# Substitutions in a nanobody designed against a Bacteroidota acetyltransferase

The target is an acetyltransferase from Bacteroidota, or possibly one domain of it.

Target sequence: MFKAVLGFFRNVYTGYVSKEFVVFGKNSIINFPSFFVGEKYISIGKNVSIGKRSCITAWDKKSIANPSISIGDNTYIGDDCHITAIKKIKIGDNVLFGKKVTITDNSHGNCNNYEELLLPPSRREVSSKGGVIISDRVWLGDKVTVLSGVILGEGVIIGANSVVTKNIPNYSIAAGIPARVIRSYKKTDKIF

Starting nanobody, numbered sequentially along the chain: DVQLVESGGGLVQAGGSLRLSCAASGFTFFFFLSYWGRQAPGKGREWVSGINPILLDTAYASSVKGRFTISRDNAKNTLYLQMNNLKPEDTALYYCVKQPLSLSGAEIRPSDKKYWGQGTQVTVSS

Modelled complex:
């Protein structure tokens, strides 16, 4: 009985929240509570699960083209994740986020602008080094952070507690702060 | 909870073809090693073919290499086995298995848990 009642409320909540999205695919679930800004710029594919207390925010900055956040089919976003864009974040199909993952395409200020460095960080312009692309079949461990301009190739795995500041090639395992490739998969006599 | 349902078995004459399907259902998506096994009457289980969920590499038992093709359709969450040039010795109960992968730090390991289908019978007459 309690599971059926909880399932009903989750479905009602998902239906209410999802009405504002560009796309909200079949069988996708948004767990309560979750927080959204800029839903008209957010697309969610089929069979997606968004964990509770996650934030997905697309910020419309007038000096920048409309933002977008897209999440592909069969992708799982764990609890307490934060996905924030002023430009573009594209998350592919069959991606797995652990808990407390952060994806951002923006930051305050530009370290190469000396006049801006004289301002407190909170007063600096929000900027982006470029969009973030998380390709298909990527697996992000718990507490991973992916910074602006990063492309994670397909089949990439990022170990827990890593900060990714540079592109990671297809079928690589990377970890650390900053993350570095520690292993690439080989097509050998093992299926995995 | 992952549930696996096989279909596509049946009676076929030697030299014929069949396509087996394994439909997976569940509410949580994980990376799974996915494979087909078979069990002939009075014999033990034999690994037939598998696919890596991340690399998408395929592997085959020597007895079926060149005749069988494993594939998957992620949109339908379905694993397939195309069986061509079937022989009487291919007669068996065919079942699919999915084994979740786990990630600890940067280490990937198959978990101890396996999910099994009930199987679908393939009978090849001579």
């Amino acid at each position: 009985m309690f599971k059926a009642v909880l399932g009903f409320f989750r479905n009602v909540y998902t239906g209410y929240v999802s009405k504002e999205f560009v796309v909200f695919g079949k069988n996708s679930i948004i767990n309560f509570p979750s927080f959204f800004v800029g839903e008209k710029y957010i697309s969610i594919g089929k069979n997606v699960s968004i964990g509770k207390r996650s934030c997905i925010t697309a910020w419309d900055k007038k000096s920048i083209a409309n933002p977008s956040i897209s999440i592909g089919d069969n992708t799982y976003i764990g609890d307490d994740c934060h996905i924030t864009a002023i430009k573009k974040i594209k998350i592919g199909d069959n991606v797995l986020f652990g808990k407390k993952v952060t994806i951002t395409d923006n930051s305050h200020g530009n370290c190469n602008n000396y006049e801006e460095l004289l301002l407190p960080p909170s007063r600096r312009e929000v900027s982006s080094k470029g969009g973030v692309i998380i390709s298909d079949r990527v697996w992000l461990g718990d507490k991973v952070t992916v910074l602006s301009g990063v492309i994670l190739g397909e089949g990439v795995i990022i170990g827990a507690n890593s900060v990714v500041t540079k592109n990671i090639p297809n079928y690589s395992i990377a970890a650390g702060i900053p993350a570095r490739v520690i292993r690439s998969y080989k097509k050998t006599d093992k299926i995995f | 909870d992952v549930q696996l349902v096989e279909s596509g078995g049946g009676l076929v004459q030697a030299g014929g073809s069949l396509r087996l399907s394994c439909a997976a259902s569940g509410f949580t998506f994980f990376f799974f090693l996915s494979y087909w096994g078979r069990q002939a009457p009075g014999k033990g289980r034999e690994w037939v073919s598998g696919i890596n969920p991340i690399l998408l590499d395929t592997a085959y038992a020597s007895s079926v290499k060149g005749r069988f093709t494993i594939s998957r359709d992620n949109a339908k969450n379905t694993l397939y086995l195309q069986m061509n040039n079937l022989k009487p010795e291919d007669t068996a109960l065919y079942y699919c298995v999915k084994q979740p992968l786990s990630l600890s730090g940067a280490e990937i390991r198959p978990s101890d848990k396996k999910y099994w289908g009930q199987g679908t019978q393939v009978t090849v007459s001579s």

All structures and outcomes here come from computational prediction, not from experiment.

1. L55Y in CDR2 and L101K in CDR3 are together predicted to weaken binding. In the starting design, which remains the parent, binder L55 rests against target Y171 and Y185, and binder L101 against target W139. The variant cannot be placed reliably. A bulkier ring or a new charge may suit these aromatic surfaces less well than leucine, but the two effects are not separated.

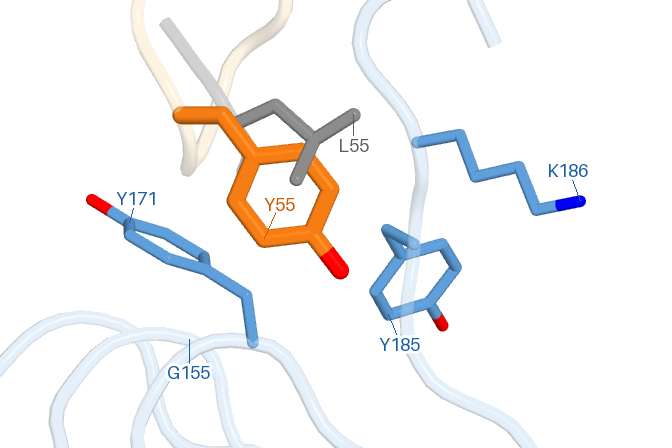
L55Y laid onto the parent's pose, with the old side chain in gray, the new one in orange and target G155, Y171, Y185 and K186 in blue. Only one of the repeated predictions is pictured each time, with dashes for its possible hydrogen bonds; the description keeps to bonds found in a majority of the models.

2. The CDR1 variant T28F is a poorer predicted binder and is set aside. Binder T28 has no consistent contact with the target, and the variant's position is uncertain, so the contacts do not explain the loss.

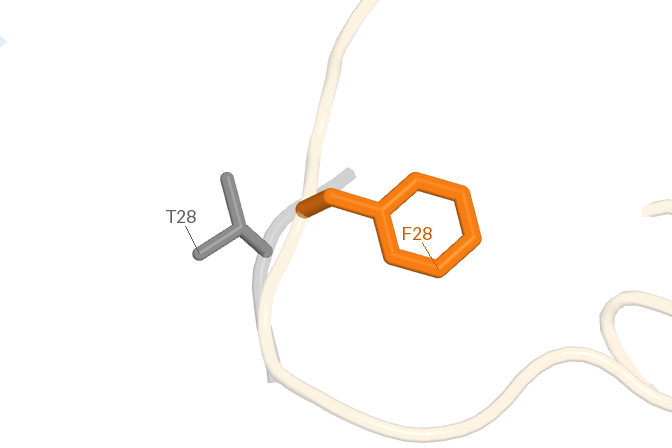
T28F, with no target residue near enough to be drawn.

3. Combining L33F in CDR1 with I51V in CDR2 is expected to reduce affinity. Binder L33 lies against target F192, whereas binder I51 makes no lasting contact. The variant has no dependable pose. The larger ring could crowd the interface, or the smaller valine could loosen support for CDR2; neither substitution is kept.

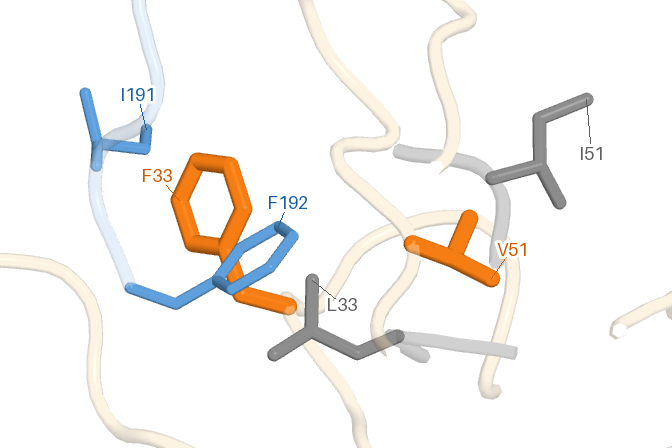
L33F and I51V with target I191 and F192.

4. F29G in CDR1 is predicted to strengthen binding, and this variant becomes the parent. The phenylalanine sits against target N74, while the glycine only grazes target Y76 and L96. Since glycine offers little contact of its own, the gain probably comes from removing bulk or freeing the backbone so that the loop settles differently.

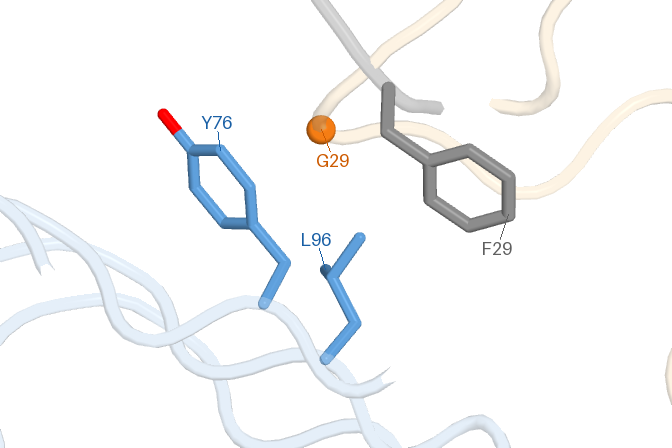
F29G, with the old binder laid onto the new pose beside target Y76 and L96.

5. N52S in CDR2 is predicted to impair binding severely and is dropped. Binder N52 makes only marginal contact with target I191 in the parent, yet the serine variant has no well-defined placement. So light a contact hardly explains the loss; the shorter side chain may fail to support the local loop shape.

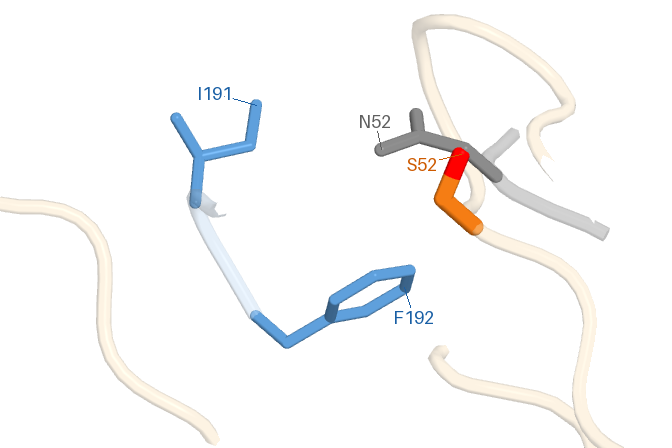
N52S with target I191 and F192.

6. With S102K and G105Q in CDR3, the nanobody is predicted to bind far worse. In the parent, binder S102 brushes target W139, and binder G105 skims target G159 and A160. No reliable pose emerges for the variant, which is discarded. Long polar side chains may not fit where this loop approaches the target, though either substitution could be responsible.

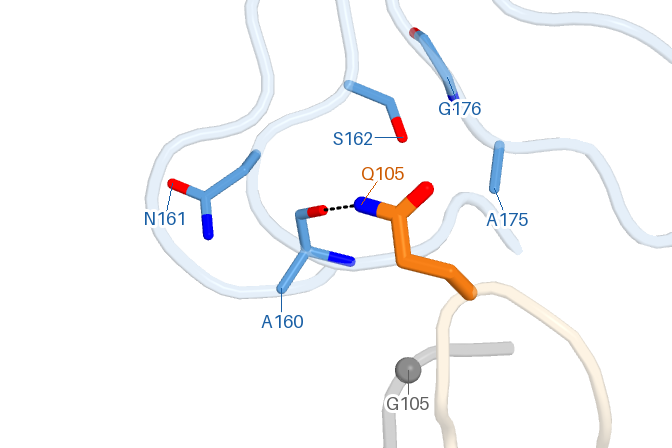
G105Q with target A160, N161, S162, A175 and G176.

7. L55V in CDR2 with A106W in CDR3 leaves predicted binding essentially unchanged, and the parent is retained. Valine preserves the leucine's contacts with target Y171 and Y185. Tryptophan settles against target I173, A175 and I182, which the alanine scarcely reaches. Covering this hydrophobic strand surface brings no net gain, although opposing effects of the two substitutions cannot be excluded.

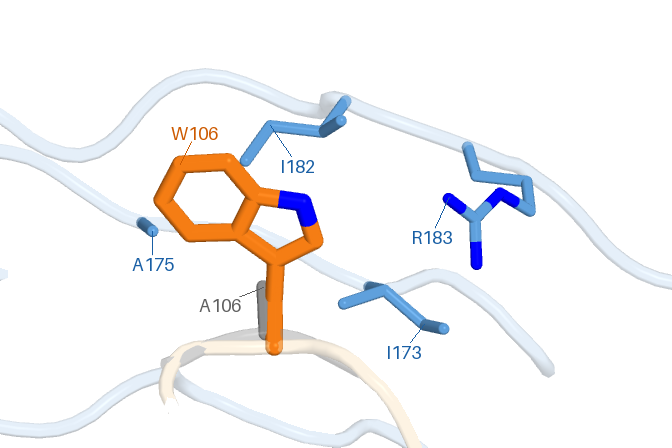
A106W with target I173, A175, I182 and R183.

8. G29Q in CDR1 is expected to reduce affinity sharply. Binder G29 lightly touches target Y76 and L96, whereas the glutamine variant cannot be positioned with confidence. Glycine stays, having now fared better than both an aromatic and a polar residue. This suggests that the position needs small size or backbone freedom more than a particular polarity.

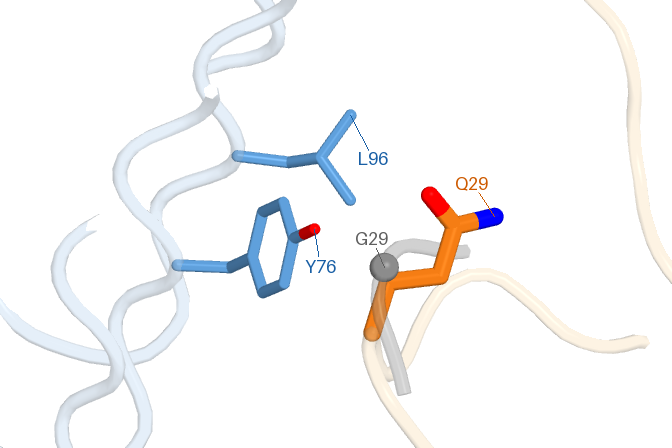
G29Q laid onto the parent's pose, with target Y76 and L96.

9. T28F in CDR1 and D57S in CDR2 are jointly predicted to improve binding, and both carry forward. Binder T28 grazes target Y76 in the parent, but F28 has no stable partner. Binder D57 lightly contacts target K187 and T188, and S57 does the same with K187 and D189. Elsewhere, binder F31 gains contact with target V138. Because T28F alone was unfavorable in variant 2, removing the aspartate near target D189 is a plausible source of the gain. However, the parent has since acquired G29, so the credit cannot be assigned.

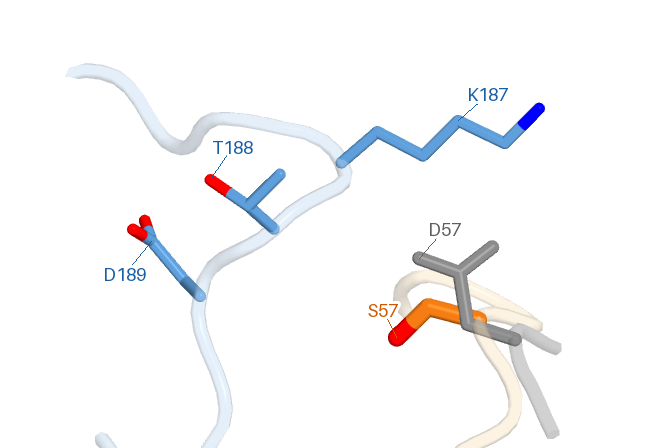
D57S with target K187, T188 and D189.

10. The CDR2 pair N52H and S57G gives a better predicted binder, which becomes the parent. Binder position 52 shifts from target F192 to I191, and the faint contacts of position 57 move from target K187 and D189 to I191 and F192. Binder I54 gains target W139, and binder A59 gains F192. Meanwhile, binder L101 and I108 lose target F192, and I108 also loses W139. The pair appears to rearrange packing around the target's hydrophobic C-terminal residues, but neither substitution is tested alone.

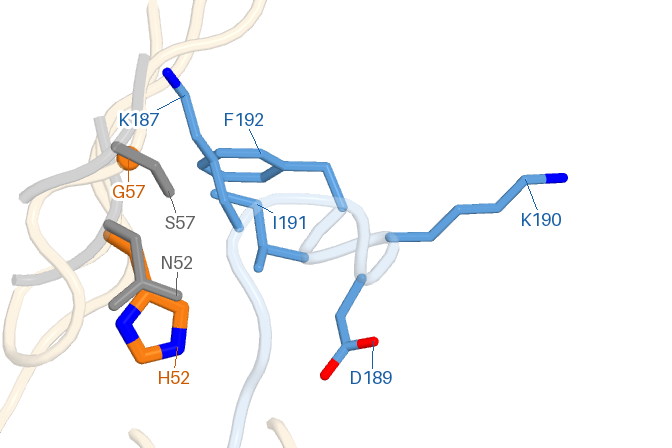
N52H and S57G with target K187, D189, K190, I191 and F192.

11. G29S in CDR1 plus I54T in CDR2 is predicted to weaken binding greatly. In the parent, binder G29 skims target Y76 and L96, while binder I54 forms a backbone hydrogen bond to target R137 and nestles against W139, G155 and I157. The variant's pose is unresolved, and it is not kept. Threonine would offer this patch less hydrophobic surface, and serine removes the glycine favored earlier, so either or both may contribute.

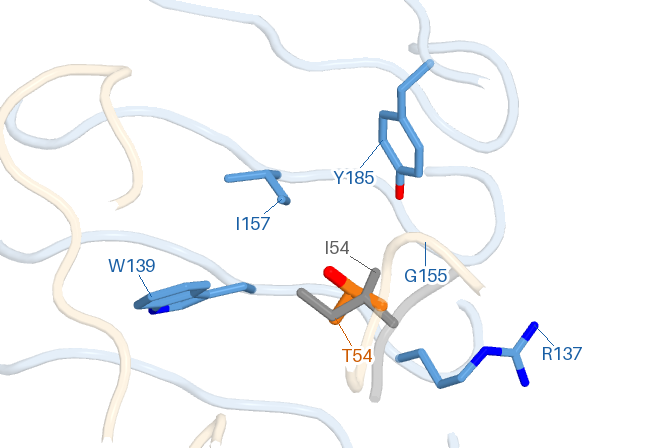
I54T with target R137, W139, G155, I157 and Y185.

12. The CDR1 variant L33A is predicted to bind worse, so leucine stays. Both residues contact target F192, but alanine presumably covers less of the ring. Together with variant 3, this is consistent with a preference for a medium-sized aliphatic side chain, although L33F was tested only in combination.

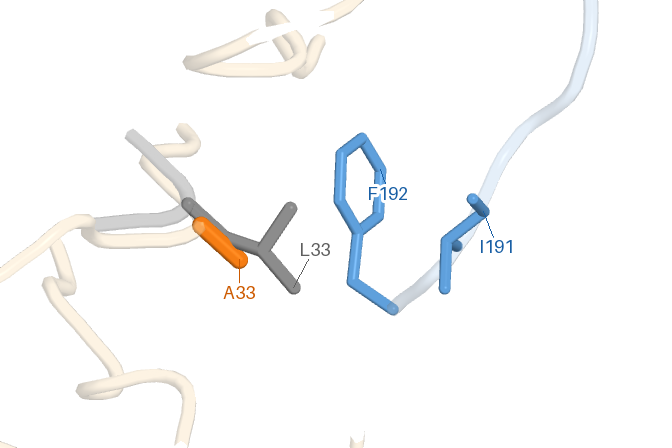
L33A with target I191 and F192.

13. S102T in CDR3 has little effect on predicted binding and is not adopted. Serine and threonine both make only glancing contact with target W139. The added methyl group appears to be tolerated without finding useful packing.

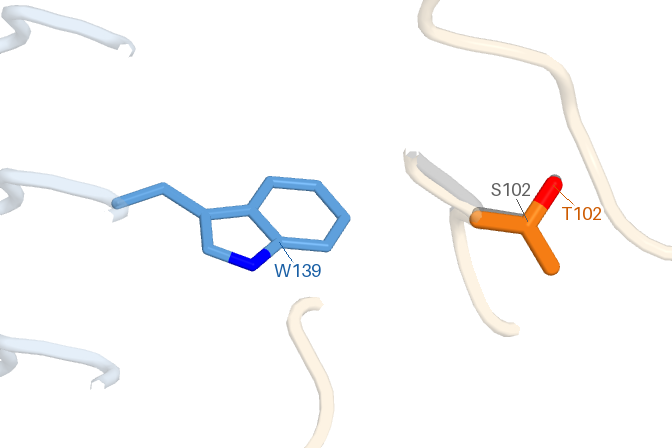
S102T with target W139.

14. L56V in CDR2 and I108F in CDR3 are together predicted to impair binding. Binder position 56 stays against target R137. Binder I108 contacts target I157, and phenylalanine extends this to W139, I173 and Y185. Binder W47 also gains target F192, but binder I54 loses W139. The ring may displace I54 from the tryptophan, or valine may cover the arginine less well. Despite the wider contacts, the parent stands.

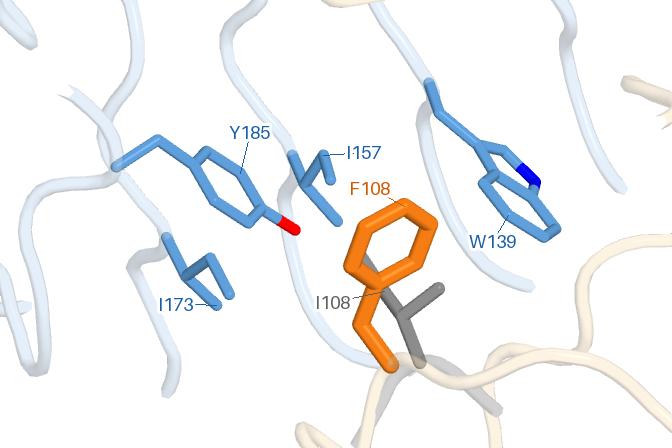
I108F with target W139, I157, I173 and Y185.

15. The variant carrying L56Y and A59E in CDR2 is a much poorer predicted binder and is rejected. Tyrosine keeps the leucine's contact with target R137, while binder position 59 moves from target F192 to I191. Binder I54 again loses target W139. Placing a carboxylate against these hydrophobic terminal residues is probably costly, though the larger tyrosine could also disturb the loop.

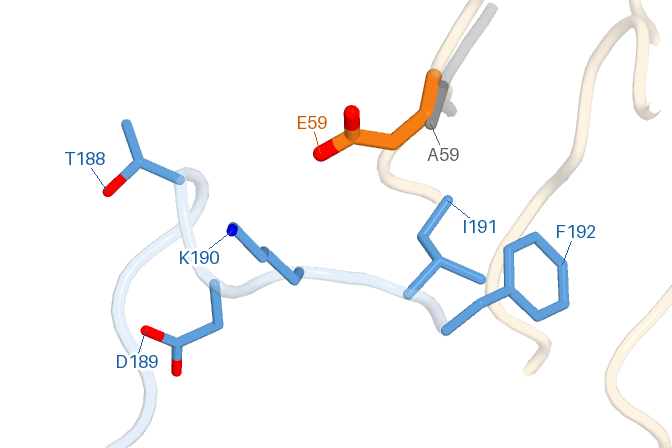
A59E with target T188, D189, K190, I191 and F192.

16. Introducing I54R and G57R into CDR2 is expected to reduce affinity substantially, leaving the parent in place. There, binder I54 combines its backbone hydrogen bond to target R137 with packing against W139, G155 and I157, and binder G57 just reaches target I191 and F192. The variant yields no trustworthy pose. Long, charged side chains probably suit these nonpolar surroundings poorly, but their separate effects are unknown.

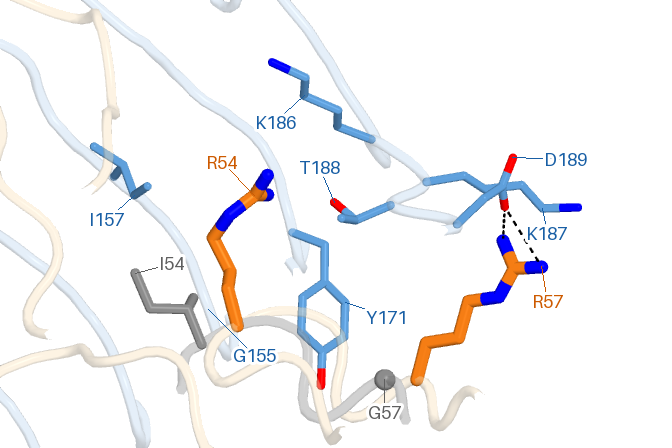
I54R and G57R with target G155, I157, Y171, K186, K187, T188 and D189.

The best design overall is variant 10, which differs from the start by T28F, F29G, N52H and D57G. It is predicted to bind far better than the starting nanobody, with moderate confidence in the modelled interface.

Final sequence: DVQLVESGGGLVQAGGSLRLSCAASGFFGFFFLSYWGRQAPGKGREWVSGIHPILLGTAYASSVKGRFTISRDNAKNTLYLQMNNLKPEDTALYYCVKQPLSLSGAEIRPSDKKYWGQGTQVTVSS

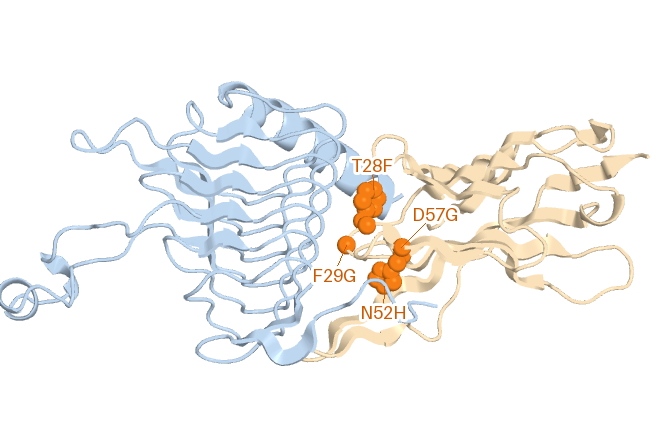
The final complex, with the target in pale blue, the binder in pale orange and the side chains that differ from the start as orange spheres.

The predictions favor a binder that covers the hydrophobic surface around target W139 and I157 with aliphatic side chains, supplied here by I54, L101, L103 and I108. Alongside them, the binder's aromatic F31 spans target L96, R137, V138 and W139. Binder L55 meets target Y171, Y185 and I191, and binder L56 lies along target R137. At the target's C terminus, binder H52 contacts I191, while binder L33 and A59 contact F192, with leucine preferred to alanine at position 33. Hydrogen bonds involving the backbone link binder I54, G105 and framework A75 to target R137, A160 and N47, respectively, and the binder's framework N74 hydrogen-bonds to target N94.

Among binder positions, the predictions favor glycine at 29, disfavor serine at 52 relative to asparagine, and accept serine or threonine at 102. Histidine at 52 and a small, uncharged residue at 57 are also favored, though only on the evidence of paired substitutions. With the same caveat, the predictions argue against polar or charged replacements at 54, charges at 59 and 101, and long side chains at 102 and 105. Extra aromatic bulk is no assured benefit: the variants with larger rings at 106 or 108 make more contact without improving predicted binding.